# Nanobody replacements at the surface of a Pseudomonas DUF3077 protein

Target, a DUF3077 domain-containing protein from Pseudomonas: MHPENSKTKTAAQLPALTPIAFGSCEPDTPHLFSIRDEASLDHGLELAAALSEGIYQLSSRVADDVNCNDPVNRNELRALAFLAETVASLTFGARIALVKAGGAQ

Starting nanobody: QVQLAETGGGLVQPGGARTLSCAASESLFGLPIMGWYRQAPGKPRELVAEIHNTGTTKYGDSLKGRFTISRDNAANTVNLQMNNLAPEDTALYYCNAIKRPFAGFSEYWGQGTQVTVSS

Computed backbone of the complex, before any changes:
Amino acid sequence: MHPENSKTKTAAQLPALTPIAFGSCEPDTPHLFSIRDEASLDHGLELAAALSEGIYQLSSRVADDVNCNDPVNRNELRALAFLAETVASLTFGARIALVKAGGAQ
Amino acid sequence: QVQLAETGGGLVQPGGARTLSCAASESLFGLPIMGWYRQAPGKPRELVAEIHNTGTTKYGDSLKGRFTISRDNAANTVNLQMNNLAPEDTALYYCNAIKRPFAGFSEYWGQGTQVTVSS
């Protein structure tokens, strides 16, 4: 058996995101969404970063509307809240996955 | 702050069964990961079982097949069914919960309930 094969086995691989449920319209009710089993951690963090940029842009425009006494659509606020919950769920799922991989193997 | 209260510990004969229960002071829908850990005297704390709000479960390596974790969202409890207990299962059993607040997460522990399996 060639020794070179053992070197490639030391390369780090990312664990999958930790599955969690999120997205509920009322307290104490079942969630509407979940991070699926086997979801890519790398893609999850990429999406979280993209959504965070979108939150920054949208919330800045909502703040401008308030400052100009323009009406704020409450569905825009609901969308912001959902995007923030999604980012929080993705980053939580990634952090737990990394902590458990470091502690378990 | 999340308060966790363990019940169901005590003395049990070898081969016996016992159910531990952990009552949470908040809805389990807000606690995405809950679980049970144990610590025997002179040993490090180890994972017994965990359960996610998706229903996904994970068990400690030496405990597969004898222990079953479940969530009861209506009762706000997480339960650990322990079967075929042996003296090596003697330990202090802790309930654990992870709450995800915005801007981070918080981890909470119960005070523990003792399970003693007589030899």

The site combined a helical face of the target, from A88 to K100, with loop segments at T18 to A21 and D28 to D37. The binder's CDR3 lay against the helix, CDR2 met the loop around target P19, and CDR1 touched both helix and loops. Numbering is sequential along each chain and follows no antibody scheme.

All structures were computed, and every binding outcome is a prediction from a modelled interface, not a measurement. Each mutant was compared with the parent sequence, the best design up to that point.

## The helical face and neighbouring loops

When R100->Q and P101->R were made in CDR3, predicted binding went up. Binder R100 had hydrogen-bonded to target S89, whereas Q100 bonded to the backbone of A88 and still rested against F92. Position 101 made no lasting contact before or after. A neutral amide may have suited a helix that carries its own positive charges, but neither replacement was tested alone. Both entered the parent sequence.

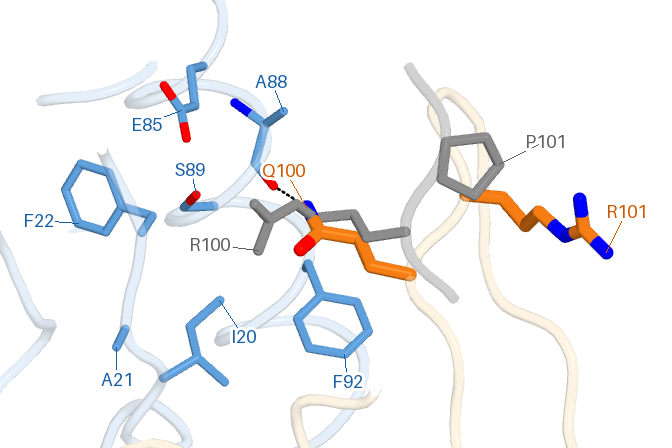
R100->Q and P101->R near target A88, S89 and F92, with old side chains in gray, new ones in orange and target residues in blue. These views use one predicted model apiece and draw its polar contacts as dashes; the text counts only contacts that most of the models share.

The mutant carrying F29->H, E50->W and N53->M was predicted to be a much weaker binder. In the parent sequence, binder F29 lay along target D28 to H31, E50 formed a salt bridge with target K100, and N53 hydrogen-bonded to the backbone of A21. Tryptophan could not supply that charge, nor methionine that side-chain bond. The mutant could not be placed reliably on the target, so its own contacts remained unknown.

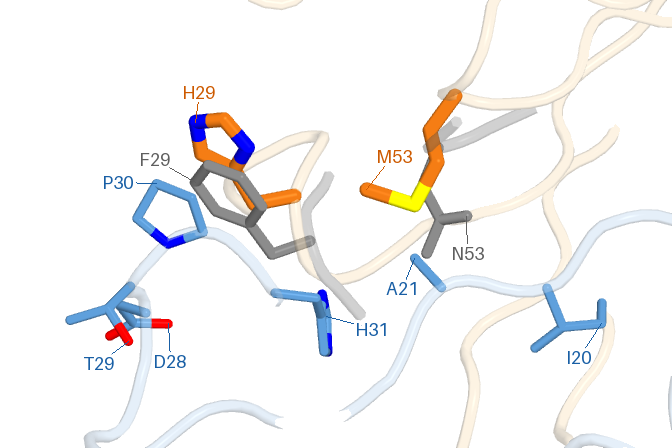
F29->H and N53->M beside target I20, A21 and D28 to H31.

S27->N with I98->N yielded a binder expected to grip the target far less firmly. Binder S27 in CDR1 had hydrogen-bonded to target D28, and I98 in CDR3 had pressed against target F92 and I96. No dependable binding geometry emerged. A polar amide facing those two hydrophobic side chains was a plausible liability.

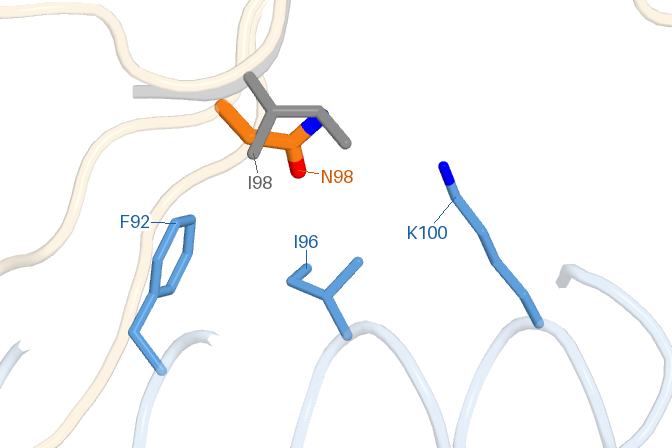
I98->N near target F92, I96 and K100.

Modelled binding after F29->H, I33->M and F105->D was much weaker. Binder I33 had contacted target T18, F92 and I96, while F105 covered F92, R95 and I96. The mutant's position was uncertain, but aspartate, although it could in principle pair with R95, offered little to replace a ring on this largely nonpolar patch.

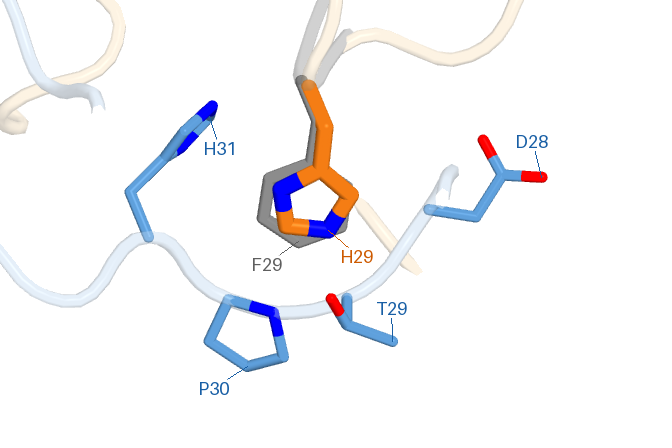
F29->H beside target D28, T29, P30 and H31.

Once S27->E and H52->S were in the sequence, predicted affinity was far lower. The model did not settle on a convincing complex. Glutamate may have been repelled by target D28, and serine may have been too short to reproduce the hydrogen bond from binder H52, in CDR2, to the backbone of target P19.

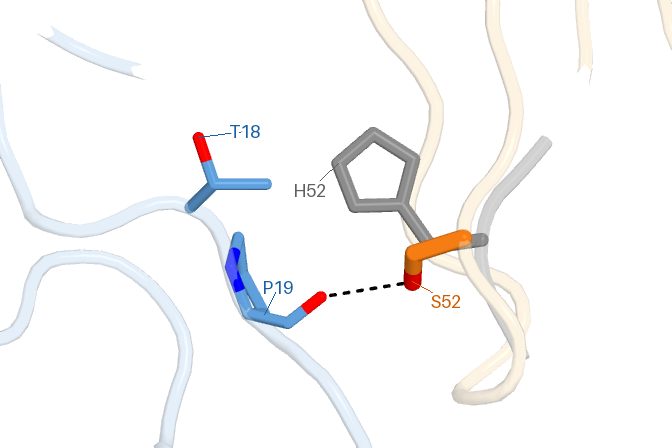
H52->S near target T18 and P19.

T56->R with Q100->D was a probable impairment in the model. Binder T56 in CDR2 had touched target P19 and hydrogen-bonded to D37. Arginine gained a salt bridge with D37 but left P19. Binder D100 retained neither of glutamine's contacts with A88 and F92, and I33 lost touch with target T18. The new charge pair apparently did not offset these losses.

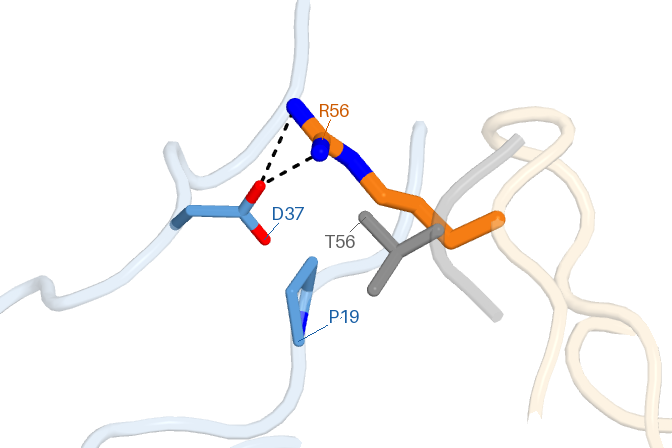
T56->R near target P19 and D37.

When F29->W, A103->L and F105->Y were introduced, predicted binding stayed about level. The new rings at binder positions 29 and 105 met the same target residues as the phenylalanines, and L103, like alanine, only grazed target R95. Both aromatic sites seemed to tolerate other large rings. The parent sequence was retained.

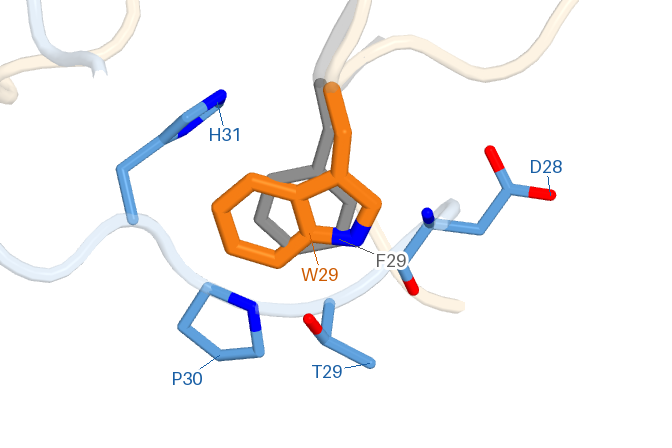
F29->W beside target D28, T29, P30 and H31.

The mutant built with I33->Q and Q100->M was computed to be a much weaker binder. It put a polar group where binder I33 had met target F92 and I96, and removed the amide that bonded to the A88 backbone. Either could have mattered, and the predicted complex was too uncertain to distinguish them.

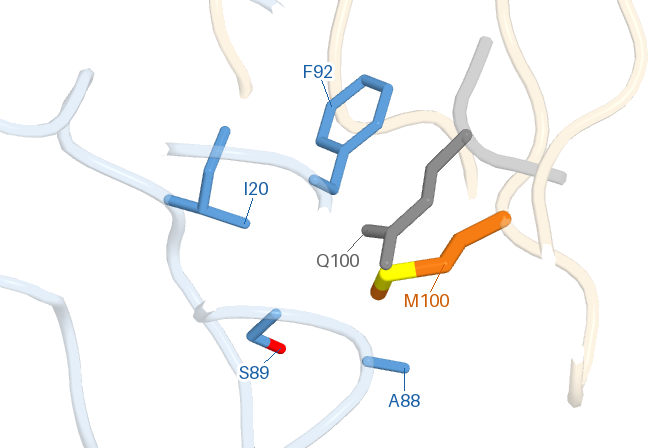
Q100->M near target A88, S89 and F92.

I33->M, E50->W and N53->I gave a binder predicted to hold the target far less firmly. Again no trustworthy placement was found. The replacements removed the charge facing target K100 and the amide facing A21, and exchanged a branched side chain near F92 for a flexible one. Added hydrophobicity appeared to be a poor substitute for specific polar pairings.

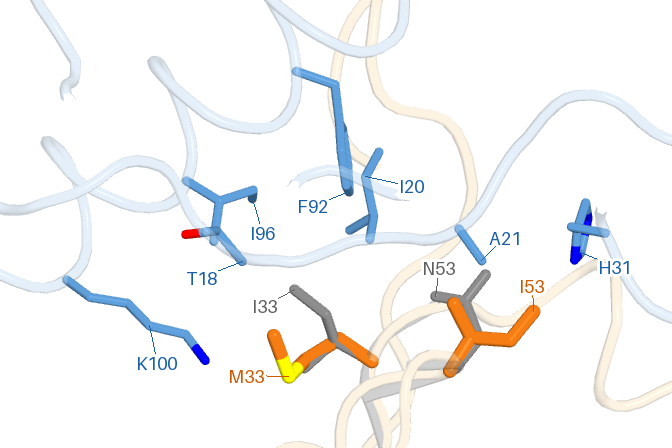
I33->M and N53->I, laid onto the earlier design's pose, near target T18, I20, A21, F92 and I96.

## The D28 loop and the CDR3 tip

Predicted binding after F29->Y and F102->G was stronger. Binder Y29 kept the contacts with target D28 to H31. F102 had no persistent contact in the parent sequence; glycine there lightly brushed target A88 and F92, and neighbouring binder A103 came to rest on T91. Removing a bulky ring may have let CDR3 settle against the helix, although a contribution from tyrosine could not be excluded. Both replacements were carried forward.

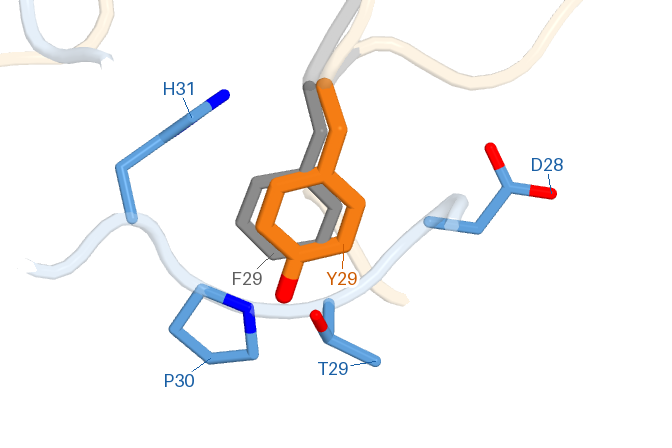
F29->Y beside target D28, T29, P30 and H31.

With S27->R and F105->L in place, computed affinity was far lower. Binder R27 touched target D28 but lost serine's hydrogen bond and formed no salt bridge. L105 still reached target F92, R95 and I96, while binder A103 lost T91. Leucine may have covered the patch less fully than a ring, though these modest contact changes did not account for the size of the drop.

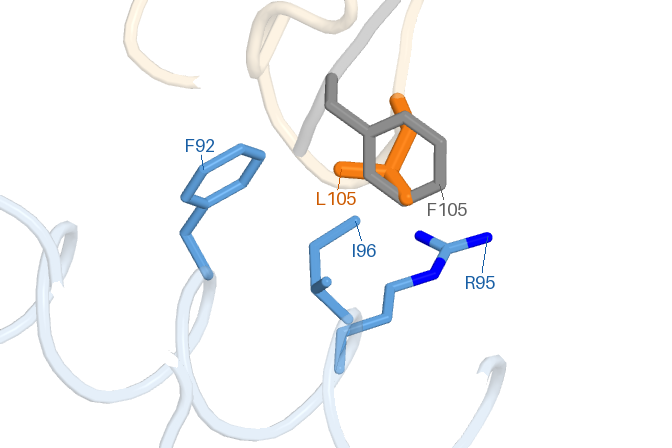
F105->L against target F92, R95 and I96.

S27->K, T54->D and T56->N amounted to a likely setback for predicted binding. Binder K27 lost the hydrogen bond to target D28, D54 lost contact with I20, and N56 lost the hydrogen bond to D37. The small hydroxyl-bearing residues seemed to fit these loops better than their charged or amide replacements.

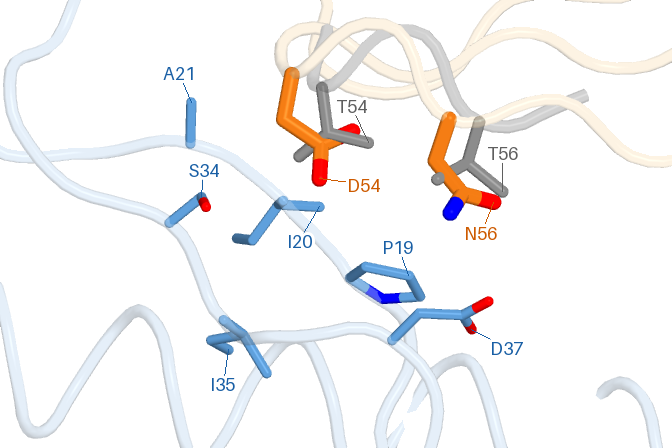
T54->D and T56->N near target P19, I20, A21 and D37.

When G104->D and F105->Q were made, modelled binding fell sharply. Binder G104 had skimmed target F92 and R95, and F105 had covered both along with I96. Neither new residue held a stable contact, and binder A103 lost T91. A new hydrogen bond from binder Y37 to target K100 evidently did not compensate for the uncovered hydrophobic surface.

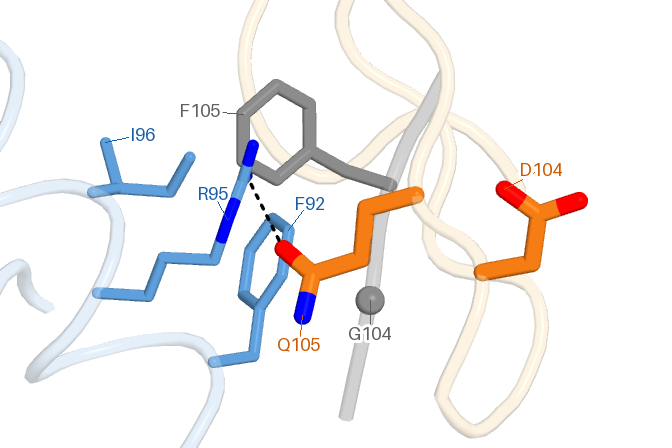
G104->D and F105->Q near target F92, R95 and I96.

The mutant combining S27->N, Y29->L and T54->I was expected to be a much weaker binder. It removed the binder's hydroxyl at target D28, its ring along D28 to H31, and its threonine against P19 to A21. Without a reliable model of the complex, the effects could not be separated.

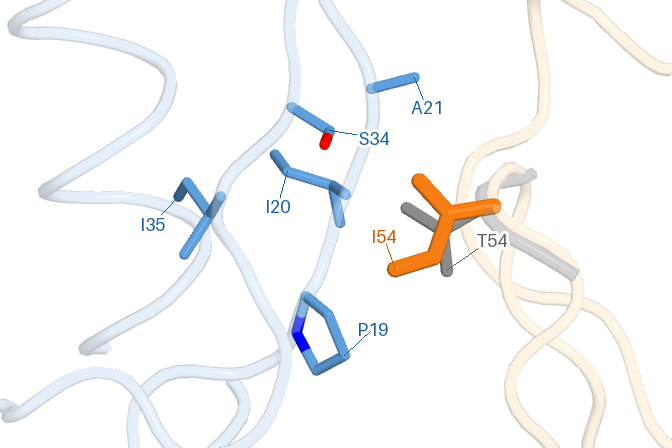
T54->I near target P19, I20 and A21.

## The F92 patch and the P19 loop

P32->A, M34->L and F105->W yielded a binder predicted to grip more firmly. Binder W105 kept target F92, R95 and I96 and extended to V99. In CDR1, A32 retained F92 but gave up proline's contact with I20, and position 34 stayed out of steady contact. Binder Q100 gained a hydrogen bond to target S89, while Y29 lost H31. The larger ring's reach along the helix was a plausible cause, though it was not isolated. All three replacements joined the parent sequence.

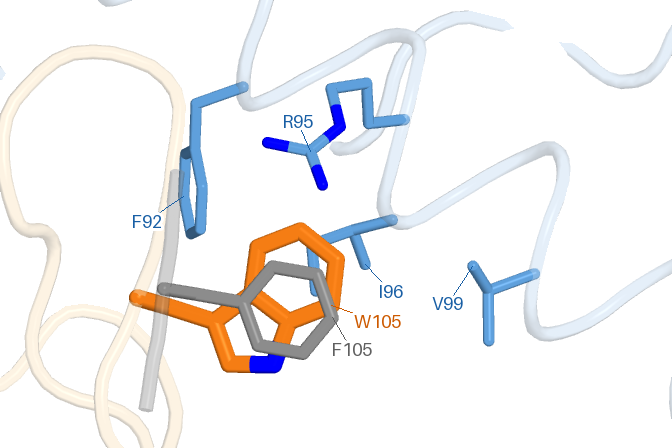
F105->W against target F92, R95, I96 and V99.

Computed binding after H52->W and T54->A was weaker. Binder W52 lay against target T18 and P19 but lacked histidine's backbone hydrogen bond. A54 kept P19 and lost I20 and A21. Extra bulk at one position apparently did not repay the lost bond and the reduced coverage nearby.

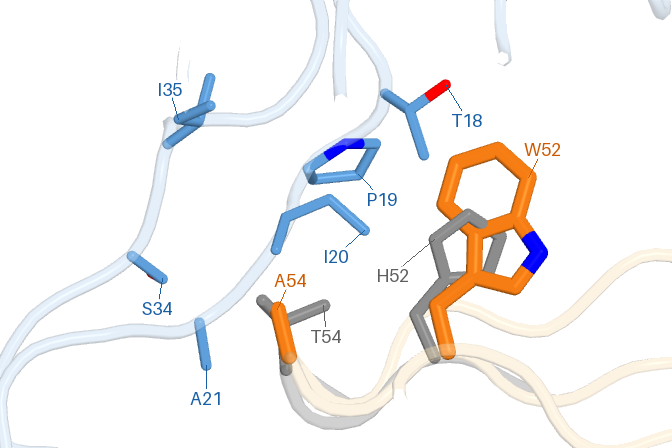
H52->W and T54->A near target T18, P19, I20 and A21.

Once S27->K and H52->K were introduced, predicted affinity was lower. Binder K27 merely touched target D28, as serine did in this parent sequence. K52 contacted T18 and P19 without the backbone hydrogen bond, and binder N53 lost target I20. The contact changes pointed toward CDR2, without proving it responsible.

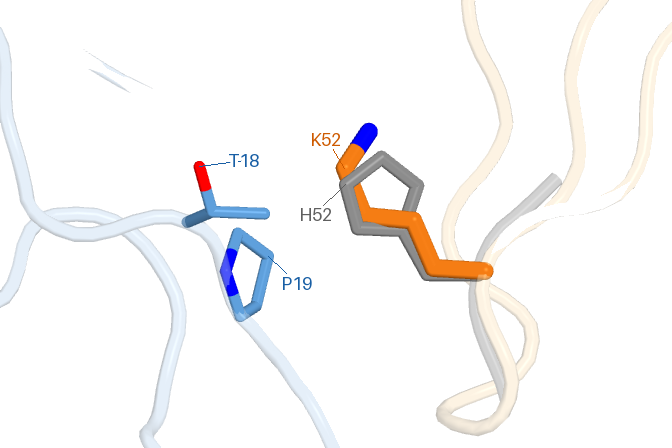
H52->K near target T18 and P19.

## The complete interface

The best design carried F29->Y, P32->A, M34->L, R100->Q, P101->R, F102->G and F105->W. It was predicted to bind far better than the starting nanobody, with moderate confidence in the modelled interface.

Final sequence: QVQLAETGGGLVQPGGARTLSCAASESLYGLAILGWYRQAPGKPRELVAEIHNTGTTKYGDSLKGRFTISRDNAANTVNLQMNNLAPEDTALYYCNAIKQRGAGWSEYWGQGTQVTVSS

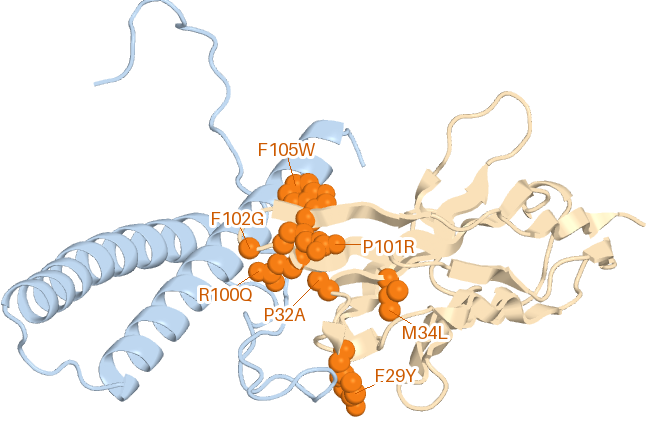
The whole final complex, with the target in pale blue, the binder in pale orange and side chains that differ from the start as orange spheres.

Because replacements were always tested in groups, individual preferences remained inferences. On the helix, the predictions favored hydrophobic coverage of target F92 and I96 by binder I98 and a large aromatic residue at 105, with tryptophan also reaching V99. They favored a neutral amide at binder position 100, E50 opposite target K100, and glycine at 102, beside an A103 that met T91 and hydrogen-bonded to R95 through its backbone.

At the loops, they favored a large ring at binder position 29 and serine at 27. In CDR2, they favored H52 and N53 for bonds to the backbone of target P19 and A21, T54 for its fit against that segment, and T56 for its bond to D37. They disfavored mutants that replaced binder I33, put polar side chains on the F92 patch, or traded established hydrogen bonds for extra bulk or charge.